# Minibinder variants against a Hyphomicrobiales toxin

The target was a toxin from Hyphomicrobiales.

Target sequence: MSRFTVSPAARSDLRDIWVYSAETWSTDQADRYVTMIEDCFGRLASRDVSGRSASQYRHGYMRLAIGSHFIFYKSAADGTIEVMRVLHQRMNHSSHLKD

Starting binder: SPSEEYKAKFEKIMKELRAFLEEPEVDMEELVKLILELMELIDKYGDASEAISVLEEYLKKTDDEDIKQYVEVIIAYLKAKQ

The two are predicted to dock like this:
Amino acid sequence: MSRFTVSPAARSDLRDIWVYSAETWSTDQADRYVTMIEDCFGRLASRDVSGRSASQYRHGYMRLAIGSHFIFYKSAADGTIEVMRVLHQRMNHSSHLKD
Amino acid sequence: SPSEEYKAKFEKIMKELRAFLEEPEVDMEELVKLILELMELIDKYGDASEAISVLEEYLKKTDDEDIKQYVEVIIAYLKAKQ
């Protein structure tokens, strides 16, 4: 059973990414980019792709590089993938991650 | 014809991608733009095999782990569409 959850903060991150992308490229390309990021949530849950340790920013965190962003996530005890944030690669990640 | 227009657009994007990937440093924002344009063309009209081949060859050359991780995700996406 390949499960994931998306935090309220990550949902807000995705909305912000969509707005920026639509202003920078187009609404069609923003849809494509955000959909590609969201598809990664399921791929992480099914283990089709794997991120790398992000414990240098916050203990227990993993990150997957996708486009200009990282998906920051944790794995619950039952194996559920918990998507916590989607942050630009050049942001100060430590200040944006919470336990 | 729409088929000839599509071929011309696809060939242009693939040429740009090959040239971009041969540069010593890759701008992630420009790579994302090229990939999104390529995926749009492939989703509507295309065979992903050439794009997969170019990206797989690039994986052999690059040592940037974040670019590698992104490219691996793109290859997996394109293979799933075949």
């Amino acid at each position: 059973m390949s499960r994931f959850t998306v935090s309220p903060a990550a949902r807000s991150d995705l909305r912000d990414i969509w707005v920026y992308s639509a202003e920078t490229w187009s609404t069609d390309q923003a849809d494509r980019y955000v959909t590609m990021i969201e598809d990664c949530f399921g791929r992480l849950a099914s283990r089709d792709v794997s991120g790398r340790s992000a414990s240098q920013y916050r203990h227990g965190y993993m990150r997957l590089a996708i486009g200009s962003h990282f998906i920051f996530y944790k794995s619950a005890a039952d194996g559920t993938i918990e998507v916590m944030r989607v942050l630009h690669q050049r942001m100060n990640h430590s200040s944006h991650l919470k336990d | 014809s729409p088929s000839e227009e599509y071929k011309a657009k696809f060939e242009k994007i693939m040429k740009e991608l090959r040239a971009f990937l041969e540069e010593p440093e890759v701008d992630m924002e420009e790579l994302v733009k090229l990939i999104l344009e390529l995926m749009e063309l492939i989703d509507k009209y295309g065979d992903a095999s050439e794009a997969i081949s170019v990206l797989e060859e690039y994986l052999k050359k690059t040592d940037d782990e974040d670019i590698k991780q992104y490219v691996e995700v793109i290859i997996a996406y394109l293979k799933a569409k075949q």

All structures and effects on binding were computed, reflecting how a prediction model judged the interface, and none was measured.

## 1. Val32Leu, Leu36Gln, Glu65Asp

In binder helix 2, Val32 lay against target Trp25, Tyr33 and Gly67, and Leu36 against target Trp25, Gln29, Arg32 and Tyr33. Binder Glu65, in helix 4, grazed target Arg52. Against the starting design, the first reference, predicted binding was far weaker.

Asp65 gained a salt bridge to target Arg52, but Leu32 lost target Trp25 and Gln36 kept only target Gln29. A polar amide probably suited this aromatic patch poorly, although the three mutations were not separated.

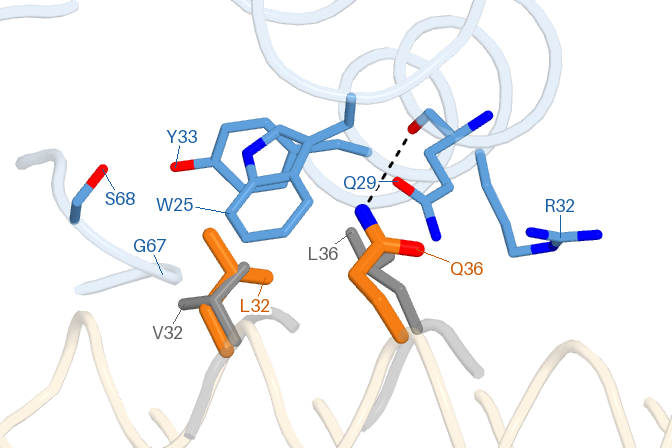
Val32Leu and Leu36Gln near target Trp25, Gln29, Arg32 and Tyr33, with old side chains gray, new ones orange and target residues blue. These views use one predicted model apiece and draw its polar contacts as dashes; a bond that most other predictions lack is treated as absent in the text.

## 2. Glu37Gly

Binder Glu37, in helix 2, only brushed target Gln29. Predicted binding showed essentially no change.

Gly37 was just as marginal a contact, suggesting that this side chain added little. The reference stayed.

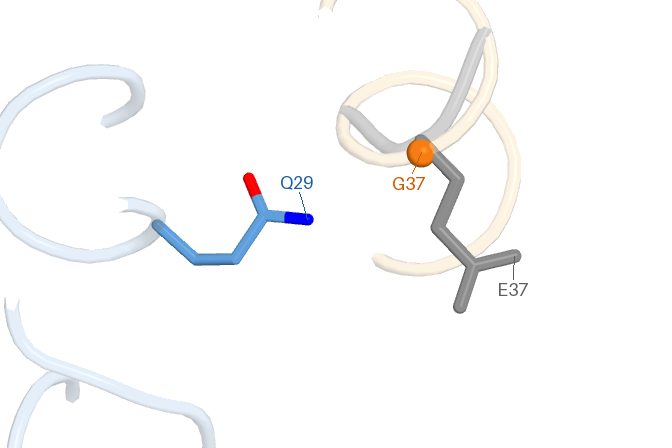
Glu37Gly beside target Gln29.

## 3. Val32Leu, Asp66Glu, Ala76Val

Binder Val32 sat on the target's aromatic patch. In helix 4, Asp66 formed a salt bridge with target Arg52 and touched target Ala65 and Phe70, while Ala76 grazed target Arg43. The variant was called neutral for predicted binding and was not kept.

Leu32 retained the valine's contacts, Glu66 moved its salt bridge to target Arg63, and Val76 rested on target Arg43. Preserving hydrophobicity at 32 and charge at 66 may explain the tolerance, which also made Val32Leu a less likely cause of the loss in variant 1.

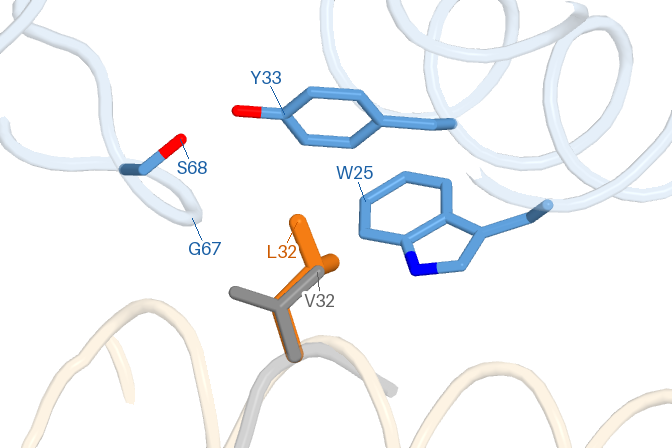
Val32Leu with target Trp25, Tyr33, Gly67 and Ser68.

## 4. Glu30Lys, Tyr70Phe

Binder Glu30, in helix 2, had no lasting target contact, while Tyr70, in helix 4, lay against target Met36, Ile66 and Gly67. The predicted effect on binding was favorable, and this became the reference.

Lys30 also stayed clear of the target, and Phe70 kept the same partners, so the contacts did not explain the gain. Removing a hydroxyl from a nonpolar site may have helped, but so may the charge reversal.

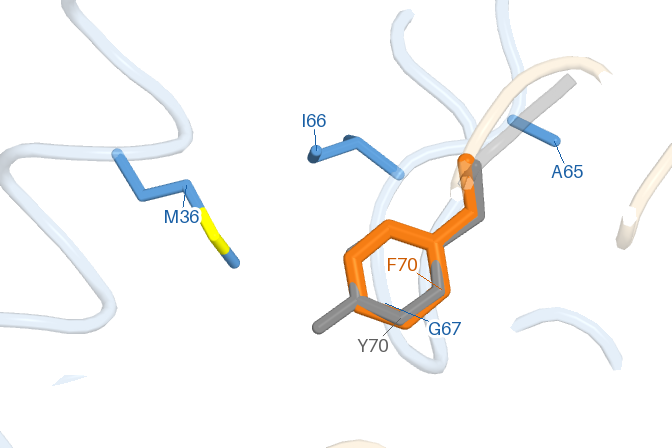
Tyr70Phe with target Met36, Ala65, Ile66 and Gly67.

## 5. Glu65Ala, Phe70Leu

Binder Glu65 rested on target Arg52, and binder Phe70 on target Met36, Ile66 and Gly67. Compared with the reference, modelled binding was much weaker.

Ala65 still touched target Arg52, but Leu70 no longer reached target Met36, and helix 2 lost some contacts. The smaller leucine probably underfilled the ring's site, though the loss of charge at 65 could have contributed.

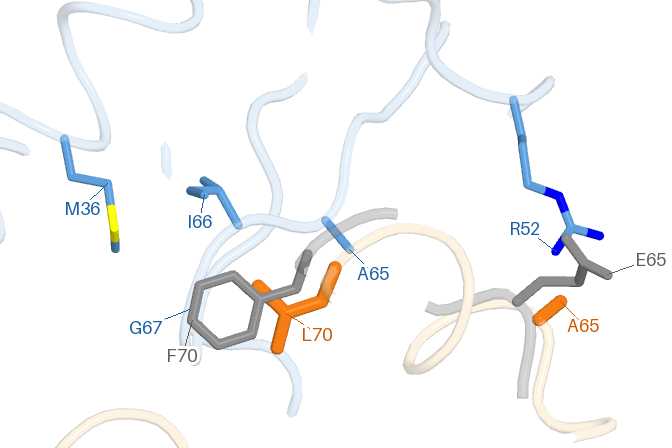
Phe70Leu and Glu65Ala near target Met36, Arg52, Ile66 and Gly67.

## 6. Asp66Asn, Gln69Asn

Binder Asp66 paired with target Arg52. Binder Gln69, in helix 4, hydrogen-bonded to the backbone of target Ser50 and Ala65 and lay against target Leu64. Predicted binding decreased, and the reference stood.

Neutral Asn66 lost the salt bridge. Asn69, one methylene shorter than glutamine, touched target Leu64 and Ala65 but made neither hydrogen bond. Lost charge, lost reach or both could have been responsible.

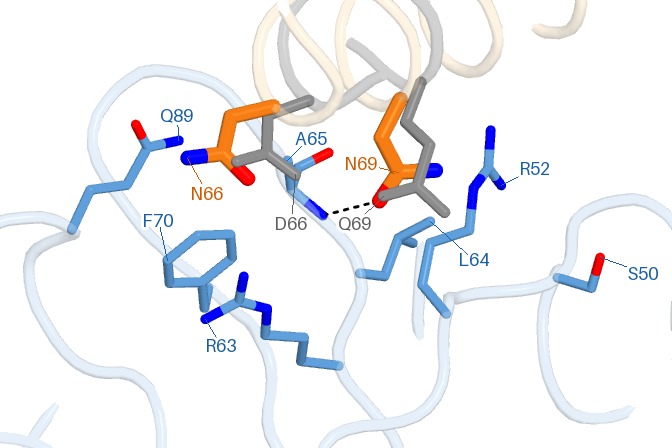
Gln69Asn and Asp66Asn near target Ser50, Arg52, Leu64, Ala65 and Phe70.

## 7. Phe70Leu

Binder Phe70, which covered target Met36, Ile66 and Gly67, was now mutated alone. The prediction marked this as a heavy loss for binding.

Leu70 again missed target Met36, as did neighboring binder Ile74. This mutation was therefore enough to account for variant 5. Hydrophobicity alone seemed insufficient here, probably because a broad ring was needed to span the site.

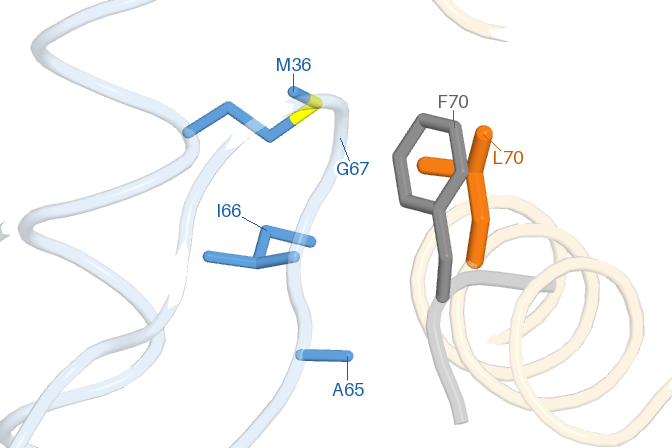
Phe70Leu with target Met36, Ala65, Ile66 and Gly67.

## 8. Gln69Trp

Binder Gln69 bonded to the backbone of target Ser50 and Ala65, next to target Leu64. The computed effect on binding was strongly unfavorable.

Trp69 kept the bond to target Ala65 and reached target Val49, but lost target Ser50. Nearby, binder Phe70 came off target Met36 and binder Val73 off target Cys40. The bulky indole probably kept helix 4 from seating closely.

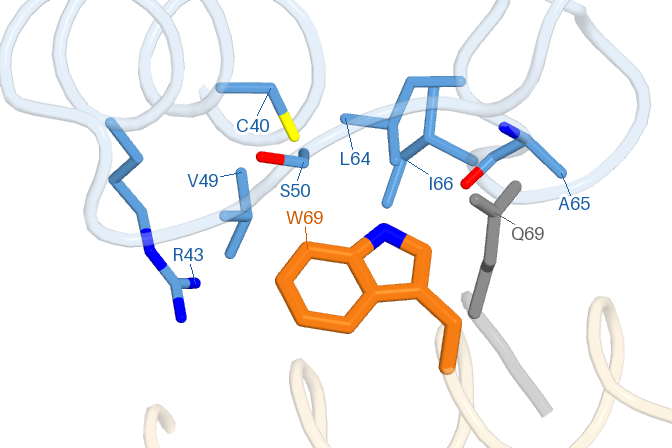
Gln69Trp near target Cys40, Val49, Ser50, Leu64 and Ala65.

## 9. Glu29Arg, Ala80Pro

Binder Glu29, in helix 2, skimmed target Tyr20, Trp25, Ser68 and His88, and binder Ala80, late in helix 4, grazed target Arg43. Relative to the reference, predicted binding was weaker.

Arg29 remained marginal and Pro80 made no stable contact. Helix 4 gained a few contacts elsewhere, so the interface offered no clear explanation. Proline may have frayed the helix end, or the reversed charge may have been unwelcome.

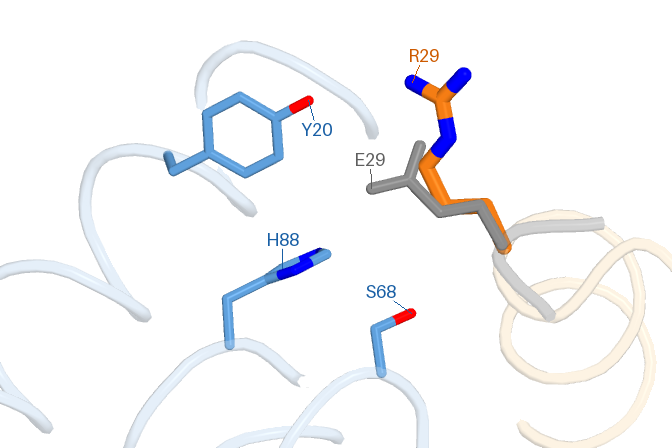
Glu29Arg near target Tyr20, Ser68 and His88.

## 10. Met28Tyr, Glu65Pro, Ala76Ser

Binder Met28, in helix 2, lay on the target loop at Gly67 and Ser68. Binder Glu65 touched target Arg52, and Ala76 grazed target Arg43. Modelled binding went down, and the variant was dropped.

Tyr28 left that loop for target Gln89, Pro65 stayed on target Arg52, and Ser76 hydrogen-bonded to target Arg43. Lost loop packing or a proline-strained helix may have outweighed the new bond.

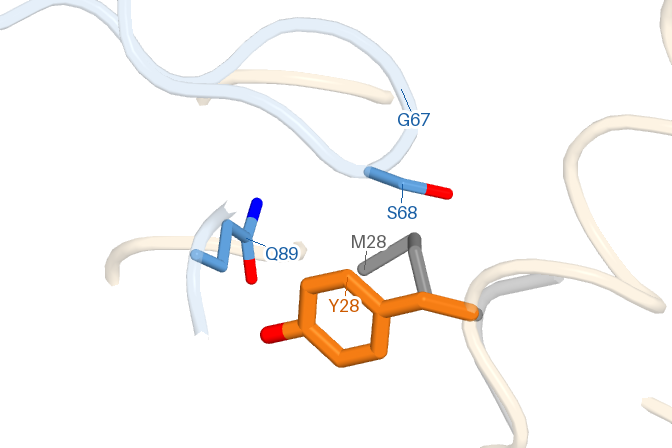
Met28Tyr with target Gly67, Ser68 and Gln89.

## 11. Tyr77Met

Binder Tyr77, in helix 4, made only glancing contact with target Asp39 and Arg43. The model called this mutation a win for binding, and it joined the reference.

Met77 settled against target Met36 and Asp39, although a few contacts elsewhere lapsed. Its flexible chain probably fitted the target helix better than a rigid ring, extending the nonpolar cluster around target Met36.

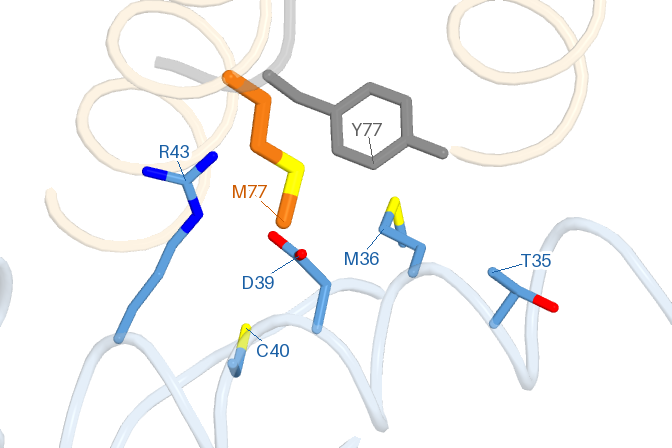
Tyr77Met near target Met36, Asp39 and Arg43.

## 12. Glu29Ile, Asp66Lys

In the new reference, binder Glu29 hydrogen-bonded to target Tyr20, and binder Asp66 paired with target Arg52. The expected effect on binding was very unfavorable.

Ile29 traded its hydrogen bond for packing on target Trp25. Lys66 touched only target Phe70, and binder Gln69 lost its bond to target Ser50. Repulsion from target Arg52 and Arg63 was a plausible cause, though Ile29 may have shared the blame.

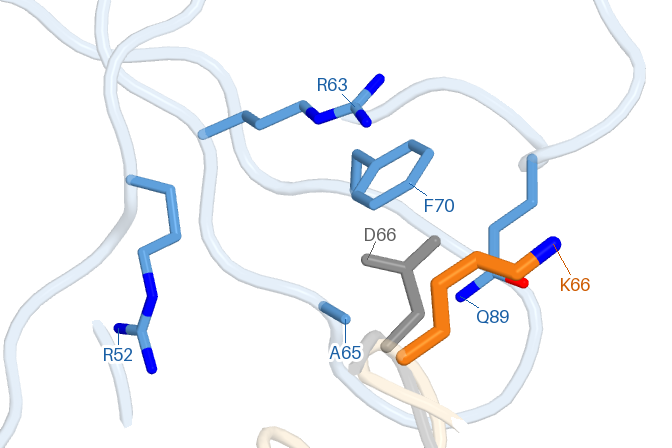
Asp66Lys near target Arg52, Arg63, Ala65 and Phe70.

## 13. Leu36Asn, Phe70Trp, Met77Trp

Binder Leu36 lay against target Trp25, Arg32, Tyr33 and Met36, while binder Phe70 and Met77 also converged on target Met36. Predicted binding was far weaker than for the reference.

Both tryptophans kept their predecessors' contacts, whereas Asn36 exchanged its packing for a hydrogen bond to target Gln29. As in variant 1, this pointed to a need for a nonpolar residue at binder position 36, but crowding by the indoles could not be excluded.

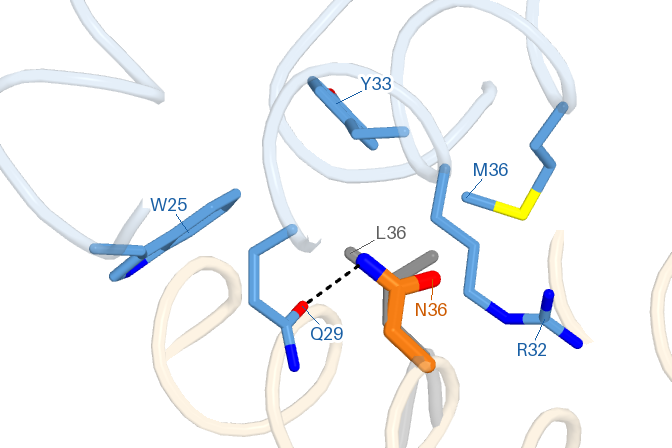
Leu36Asn with target Trp25, Gln29, Arg32, Tyr33 and Met36.

## 14. Glu29Pro, Leu36Ala, Gln69Ile

Binder Glu29 bonded to target Tyr20, Leu36 filled the aromatic patch, and Gln69 bonded to the target backbone at Ser50 and Ala65. Predicted binding fell sharply.

The model could not place this binder reliably, so its contacts were uninformative. In principle each mutation could have hurt: proline disturbs helices, alanine leaves a gap, and isoleucine has no hydrogen-bonding side chain.

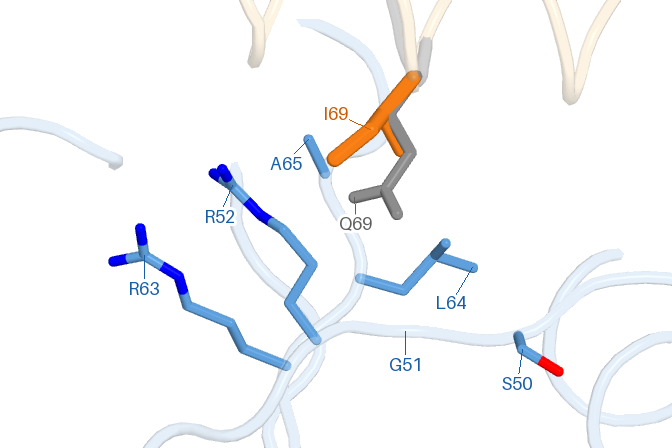
Gln69Ile near target Ser50, Arg52, Leu64 and Ala65.

## 15. Ala51Met, Gln69Glu, Ala76Lys

Binder Ala51, in helix 3, had no persistent target contact. Gln69 held its bonds to the target backbone, and Ala76 grazed target Arg43. The variant was called a win for predicted binding, and all three mutations entered the reference.

Glu69 gave up target Ser50 but kept target Leu64 and the bond to Ala65, and added a salt bridge to target Arg52. Lys76 hydrogen-bonded to the backbone of target Asp48, while Met51 stayed off the interface. An acid of glutamine's length plausibly suited this basic site, but no mutation could be credited alone.

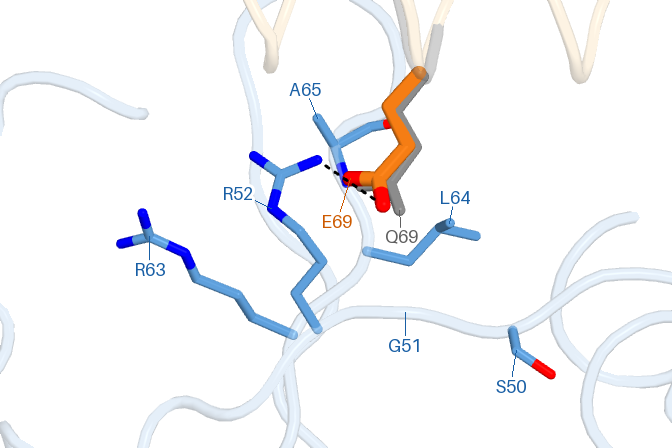
Gln69Glu near target Ser50, Arg52, Leu64 and Ala65.

## 16. Glu69Pro

Binder Glu69 paired with target Arg52, touched target Leu64 and bonded to the backbone of target Ala65. The predicted effect on binding was severely unfavorable.

Pro69 kept only target Leu64, and a new salt bridge from binder Glu65 to target Arg52 did not compensate. Proline removed the polar contacts and probably also distorted helix 4 beside binder Phe70.

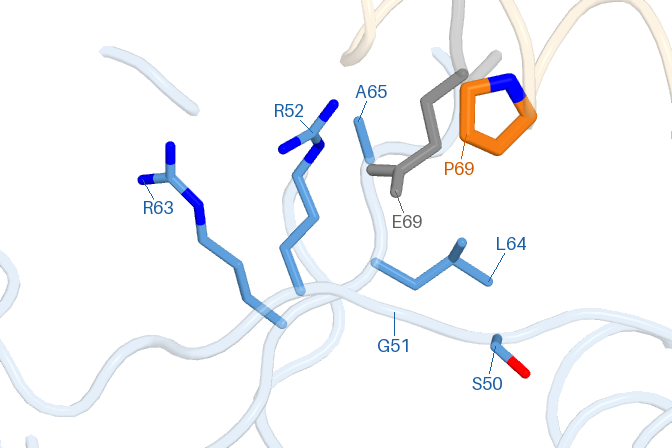
Glu69Pro near target Arg52, Leu64 and Ala65.

## Best design and what the predictions favored

Variant 15 was the best overall, carrying Glu30Lys, Ala51Met, Gln69Glu, Tyr70Phe, Ala76Lys and Tyr77Met. Its interface was modelled confidently, and its predicted binding was far stronger than that of the starting design.

Final binder: SPSEEYKAKFEKIMKELRAFLEEPEVDMEKLVKLILELMELIDKYGDASEMISVLEEYLKKTDDEDIKEFVEVIIKMLKAKQ

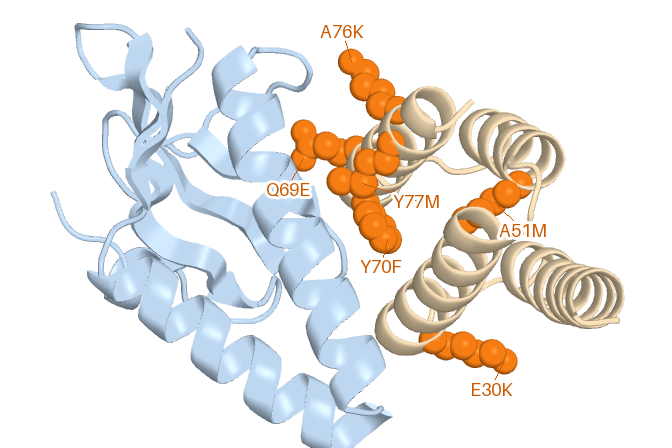
The final complex, with the target pale blue, the binder pale orange and side chains that differ from the start as orange spheres.

The predictions favored a nonpolar core built from binder helices 2 and 4. Binder Phe70, Ile74 and Met77 gathered around target Met36, with Phe70 and Val73 also covering target Ile66. Position 70 appeared to need an aromatic ring, and methionine outperformed tyrosine at 77. Binder Val32 and Leu36 covered target Trp25 and Tyr33. Leucine was tolerated at 32, whereas every variant that replaced Leu36 fared much worse, always alongside other mutations.

Around this core, the predictions favored acids facing target arginines. Binder Asp66 and Glu69 paired with target Arg52, and binder Glu40 and Asp43, which were never varied, paired with target Arg32. Position 69 did best with a slender polar side chain long enough to reach the target backbone at Ala65. Binder Glu29 and Lys76 added hydrogen bonds at the edges, though neither was tested alone.

The predictions argued against leucine at binder position 70 and tryptophan or proline at 69. Less directly, they disfavored small or polar residues at 36, a neutral or positive residue at 66, and prolines elsewhere in the interface helices.